An arginine sits in a loop just past the end of a helix on this target, a SnoaL-like protein from Glycomyces, and nearby a β-strand offers its edge for backbone pairing. The binder is a 121-residue nanobody, numbered sequentially along the chain rather than by an antibody scheme. Every structure and outcome here is a computed view of the interface, and none comes from the bench.

The target sequence: MHCRKEIAPNPRQAVSYSCFFLNVLTGRKPASEARLFATDEGWAAFARVRRRVPGHFSQVRVRKATLPTATTAEVVAMVENGRSHLAMTFSFTATQHGWRLAHCELLDRTQPRHLL

The starting nanobody: QVQLVESGGGSVQAGGSLRLSCAASGYTYSINTMAWFRQAPGKGDERVAVIDTSSGSTNYADSVKGRFTISQDNAKNTVYLQMNSLKPEDTALYYCASYESVNVYSWRVNWGQGTQVTVSS

In silico complex, binder last:
């Protein structure tokens, strides 16, 4: 059941980290708790996404996680606000202190396929 | 079909108190978190208070700490916001949210219509 480290990092950890940021985005968790788990660049990107949110999200769903390298993870989630379906991406990087959000974007519905 | 029913809004003088209620019904999955938000004229949405309905753990905005208390009914999926020492800047549309966990990777956020609170000086 557990992923062995001799081949690849744990994609469940990447999903958990993205769910944490999505909980901040939807107001379930305070933003102050999330700052510690982002790089400066990642936090700035996340703050920009938070300002762009076009209303209240009504549903969140993590779609997939991939591990492009041994030290990076990419997560795609879908978010709804009742009228629009938007894709949101999270990029995490491993550091000596654990995984950190390195970047994120909120993509409009006209470009969901570039995430394949 | 999820329904959030808010009540308890109204007008009071500064220093007064109000108690808001929010009851959730029609949900399909577990509701694990409920929250109060407010929107005042000229300001964005502010998360006022949150309660984890299983543990009872709470969190408050700095602007309301010590004056507002979120609580829940043991019959579950009903939360209250006791608002004491009200100030004119607390004037806002207050609305609740419920977080319905579909599975470990997805959840719904259900939003109420809101109840107006007006605090006059």

The arginine is R28, held at the outset by the binder's T33 in CDR1 and Y99 in CDR3. Further along CDR3, Y105, W107 and V109 pair their backbones with the target's V62, V60 and S58. From the framework, D45, Y95 and W111 gather around the target's H56, while R47 hydrogen-bonds to the backbone of its G27 and K29.

The first variant swaps T to S at position 33 and Y to F at position 99, which greatly decreases the binder's predicted affinity. Originally both side chains lie against the target's R28, with T33 hydrogen-bonding to it and Y99 to the backbone of T26 and R28. The variant cannot be placed reliably on the target, so there are no new contacts to read, and the blame cannot be divided between the swaps.

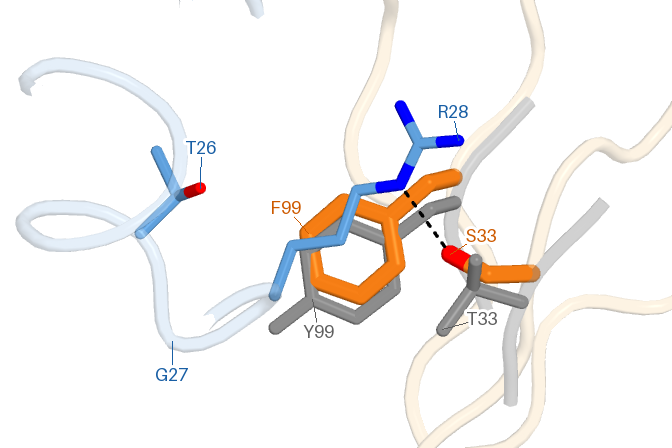
T to S at position 33 and Y to F at position 99 beside the target's T26, G27 and R28, with old side chains gray, new ones orange and target residues blue. The close-ups each come from a single predicted structure, whose polar contacts are dashed; the text follows the consensus of the predictions, so the two can differ.

Once V is changed to P at position 109 in CDR3, the modelled interaction is badly undermined. Valine rests on the target's T26 and makes a backbone hydrogen bond with S58. Proline touches T26, F57, S58 and V60, but it has no amide hydrogen, and the bond is gone. Strand pairing probably matters more here than added surface.

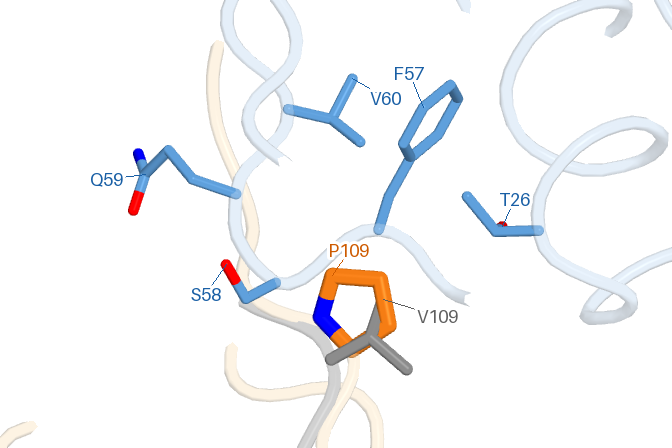
V to P at position 109, with the target's T26 and F57 through V60.

When W to Y is applied at position 107 in CDR3, binding should strengthen. Tryptophan lies against the target's C19, L22, N23 and V60. Tyrosine keeps the contact and backbone pairing with V60, leans on T26, and hydrogen-bonds to N23, T26 and the backbone of L22. This face of the helix seems to have polar groups that a hydroxyl can satisfy. The variant becomes the running best.

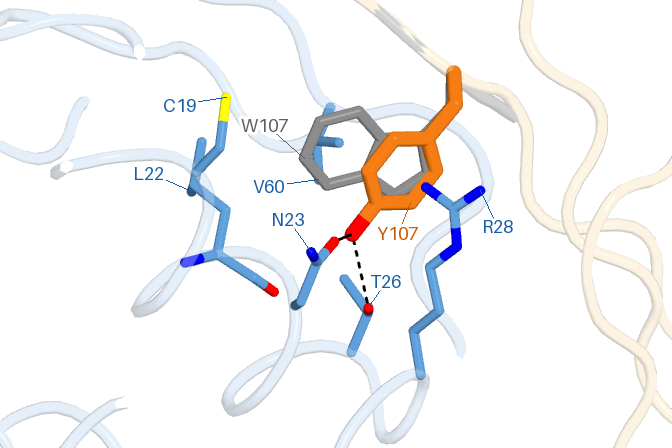
W to Y at position 107 among the target's C19, L22, N23, T26, R28 and V60.

The variant with Y to A at position 105 in CDR3 is predicted to bind worse than that. The backbone bond to the target's V62 survives, but alanine no longer reaches V15. The likely cost is the hydrophobic contact that the ring provides, and Y105 stays.

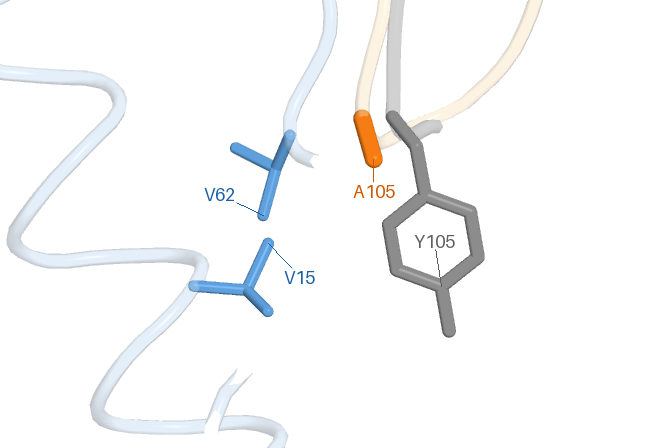
Y to A at position 105, with the target's V15 and V62.

Predicted affinity after Y to F at position 99, now on its own, stands far below that of the running best. Phenylalanine still lies against the target's T26 and R28, but the hydrogen bonds to their backbone vanish. Since the side chains differ only by a hydroxyl, that group looks like a key anchor, and its loss could be enough to explain the first variant too.

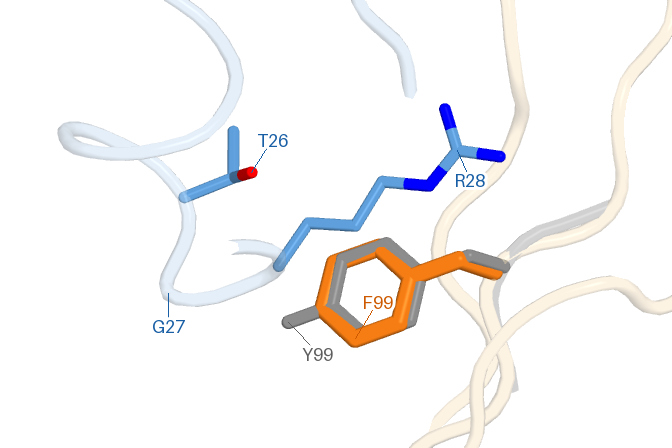
Y to F at position 99 next to the target's T26, G27 and R28.

For Y to S at position 99, computed binding is far lower, and no dependable bound arrangement emerges. Serine has a hydroxyl, but presumably on too short a side chain to reach the target backbone at T26 and R28. The position appears to need both the polar tip and the ring that delivers it.

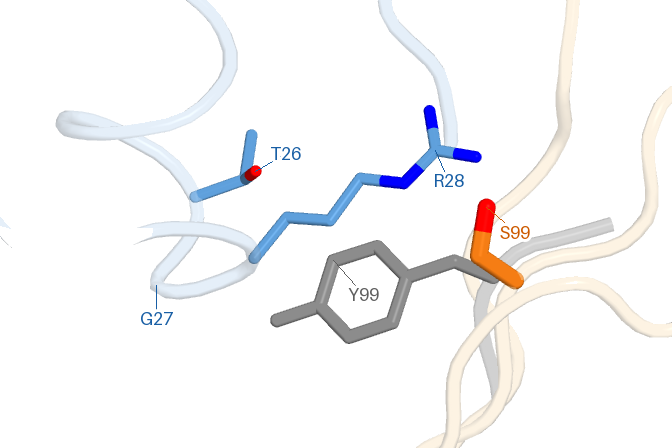
Y to S at position 99, laid onto the earlier design's pose, with the target's T26, G27 and R28.

Swapping V to I at position 50 in CDR2 together with Y to P at position 105 sharply decreases predicted affinity. Isoleucine settles against the target's R28, which valine only grazes. Proline keeps a contact with V15 and adds C19 and V62, but loses the backbone bond to V62. That echoes position 109 and makes proline the likelier culprit, though neither swap is tested alone.

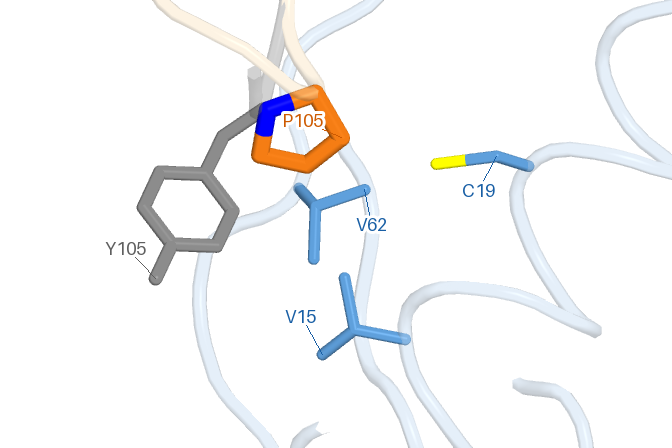
Y to P at position 105, with the target's V15, C19 and V62.

Once Y to K at position 105 and Y to F at position 107 are made, the predicted interaction is severely weakened. Lysine stays paired with the target's V62 and touches it, but leaves V15. Phenylalanine sits among L22, N23, T26 and V60 without tyrosine's hydrogen bonds to the helix. Either loss could contribute.

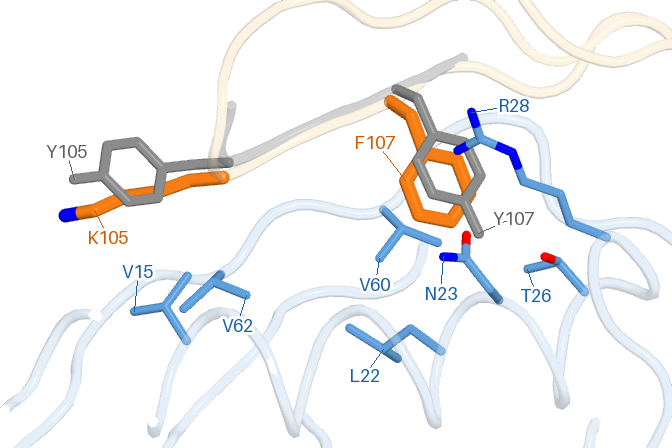
Y to K at position 105 and Y to F at position 107, with the target's V15, L22, N23, T26, R28, V60 and V62.

When S to E at position 106 and V to I at position 109 are applied, the hold on the target should strengthen. Serine simply rests against the target's R61, whereas glutamate forms a salt bridge with it and hydrogen-bonds to Q59. In the running best, V109 offers only its backbone bond to S58; isoleucine keeps that and also nestles against T26, F57, S58 and Q59. Both charge matching and fuller packing are plausible gains, so the credit stays with the pair, which is carried forward.

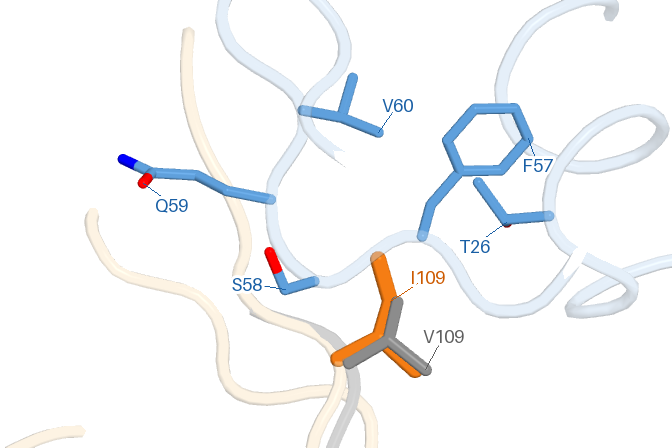
V to I at position 109, with the target's T26 and F57 through V60.

The variant with T to D at position 33 is expected to bind about as well as the running best. Aspartate trades threonine's hydrogen bond to the target's R28 for salt bridges with R28 and K29, and the binder's D52 also pairs with K29. The new ion pairs may only repay the lost bond and the cost of taking charges out of water. T33 is kept.

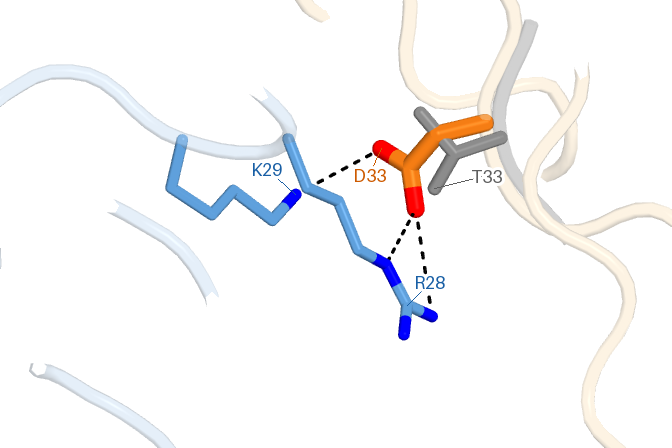
T to D at position 33 beside the target's R28 and K29.

Computed affinity after R to K at position 108 in CDR3 stands about level with that of the running best. Arginine only skims the target's S58 and Q59, while lysine rests on Q59 with the same charge. Little seems to ride on that difference, and R108 remains.

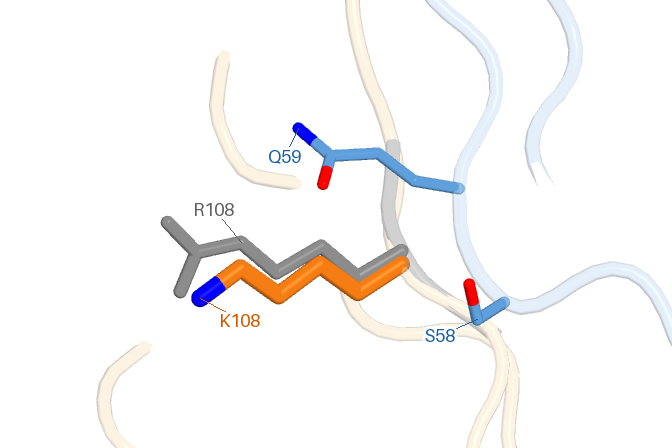
R to K at position 108, with the target's S58 and Q59.

For Y to I at position 107, predicted binding is lower. Isoleucine preserves the backbone pairing with the target's V60 and touches M1 and R28, but gives up the side-chain contacts with T26 and V60 and all hydrogen bonding to the helix. A short, branched hydrocarbon apparently cannot replace tyrosine's reach and polar tip, so Y107 stays.

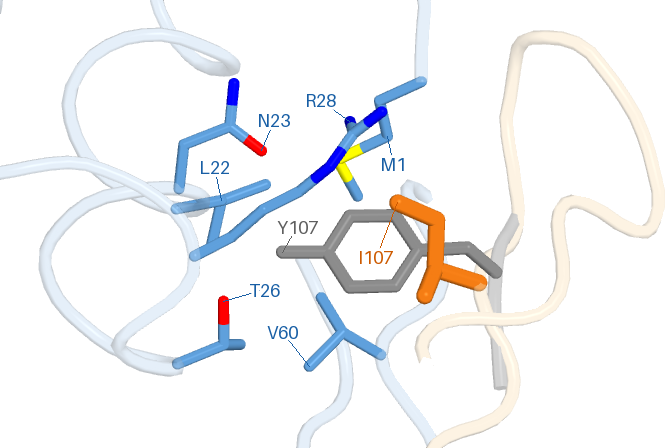
Y to I at position 107 among the target's M1, L22, N23, T26, R28 and V60.

Changing S to D at position 101 in CDR3 increases predicted affinity. Serine hardly meets the target's R28, but aspartate forms a salt bridge with it and hydrogen-bonds to the backbone of M1. The binder's R47 also picks up a bond to the backbone of the target's K29. Unlike at position 33, the acid here adds interactions without displacing any, which may be why it pays. This becomes the running best.

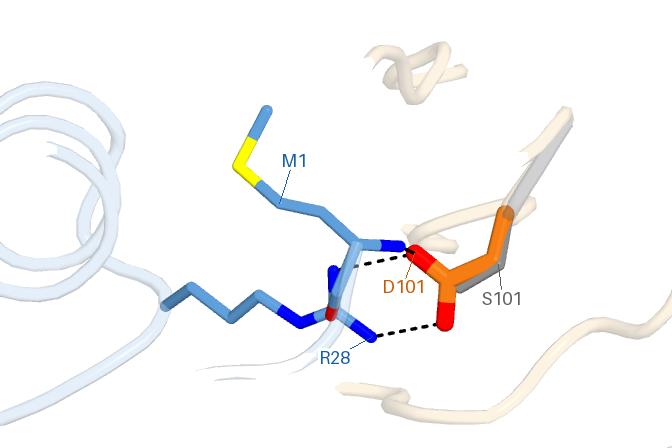
S to D at position 101, with the target's M1 and R28.

Once V to E at position 50 and Y to W at position 107 are made, the modelled interaction is weakened. Glutamate only brushes the target's R28 and K29, with no salt bridge. Tryptophan returns to its seat against C19, L22, N23 and V60, forfeiting tyrosine's hydrogen bonds to the helix. That agrees with the earlier comparison at 107, although the glutamate may play a part.

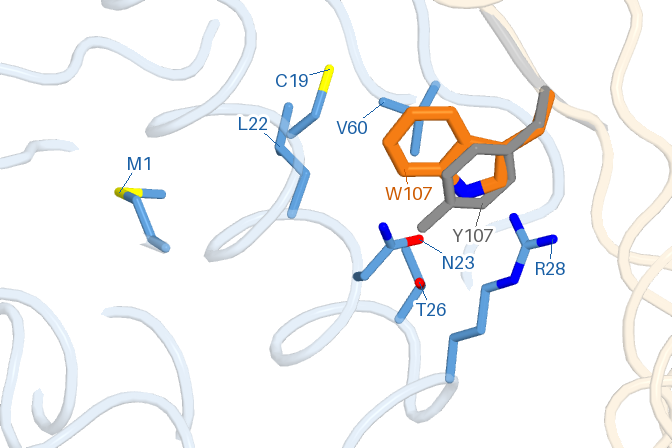
Y to W at position 107 among the target's M1, C19, L22, N23, T26, R28 and V60.

When D to N at position 101 and Y to H at position 105 are applied, binding should weaken. Asparagine hydrogen-bonds to the target's R28, but loses the salt bridge and the bond to M1. Histidine retains V15 and the backbone pairing, yet drops the side-chain contact with V62 that tyrosine makes in the running best. The missing charge and the smaller ring are both candidates.

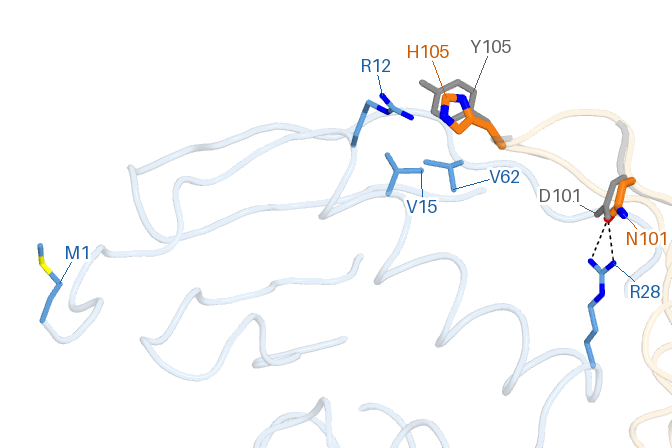
D to N at position 101 and Y to H at position 105, with the target's M1, R12, V15, R28 and V62.

The variant with D to S at position 101 and Y to W at position 105 is predicted to bind worse than the running best. Serine again lets go of the target's M1 and scarcely reaches R28, while tryptophan reproduces tyrosine's contacts with V15 and V62. Undoing the aspartate could account for the drop, and the larger ring evidently does not make up for it.

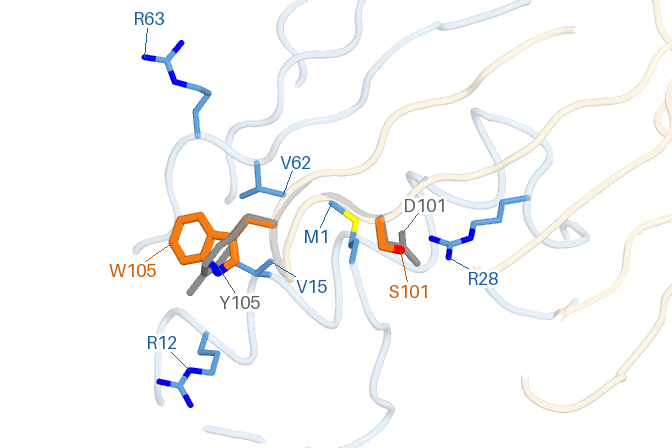
D to S at position 101 and Y to W at position 105, with the target's M1, R12, V15, R28, V62 and R63.

Expected affinity after D to R at position 101 stands far below that of the running best. The links to the target's M1 and R28 disappear, arginine finds no lasting partner, and the binder's Y107 loses touch with R28. Repulsion between the arginines is the natural inference, and it fits a drop steeper than in the variants with a neutral residue here.

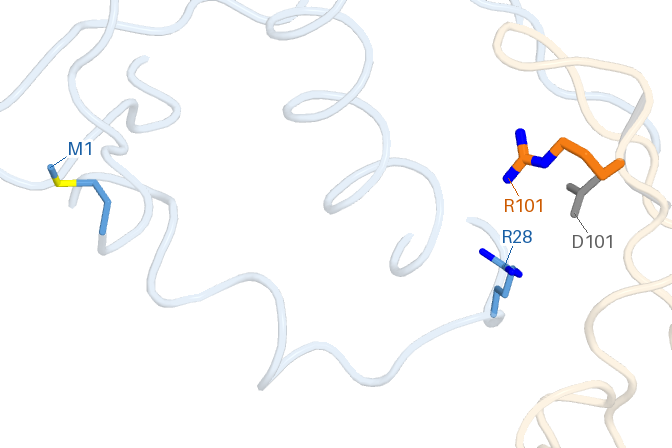
D to R at position 101, with the target's M1 and R28.

For V to D at position 104 in CDR3, computed binding is essentially steady. Valine grazes the target's M1 and H2, and aspartate grazes C19, so the position looks peripheral. The binder's R47 loses its bond to the target's K29 and Y105 its side-chain contact with V62, without evident cost. V104 is retained.

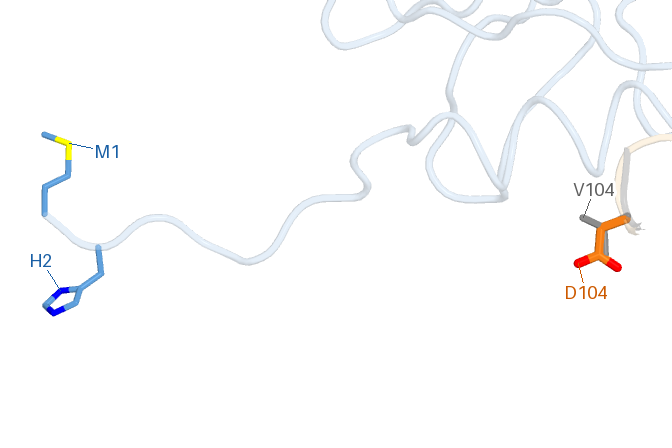
V to D at position 104 near the target's M1 and H2.

The overall best therefore carries S to D at position 101, S to E at 106, W to Y at 107 and V to I at 109, all in CDR3. Its interface is modelled with confidence, and it is predicted to bind far better than the starting nanobody.

Its sequence: QVQLVESGGGSVQAGGSLRLSCAASGYTYSINTMAWFRQAPGKGDERVAVIDTSSGSTNYADSVKGRFTISQDNAKNTVYLQMNSLKPEDTALYYCASYEDVNVYEYRINWGQGTQVTVSS

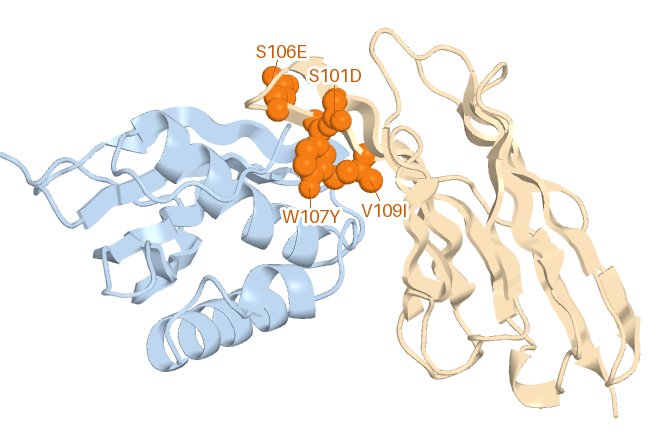
The whole final complex, with the target pale blue, the binder pale orange and the side chains that differ from the start as orange spheres.

The predictions favor a CDR3 that pairs with the target's S58, V60 and V62 and reaches across to the helix and the R28 loop. They call for tyrosine at binder position 99, bonding to the backbone of T26 and R28, and tyrosine at 107, bonding to L22, N23 and T26. Position 101 wants an aspartate facing R28, and 105 is well served by a large ring over V15. Glutamate at 106, beside Q59 and R61, and isoleucine at 109, against T26 and F57, are favored as a pair, though the glutamate's salt bridge does not persist in the final model. The framework contacts around the target's H56 are present at both start and finish, but go untested.

Positions 33, 104 and 108 tolerate the single swaps tried, with no predicted gain, so an acid is not rewarded everywhere. What the predictions disfavor is proline in the paired stretch, any loss of the tyrosine hydroxyl or its reach at 99 and 107, trimming 105 to alanine, and a positive charge at 101 opposite the target's R28.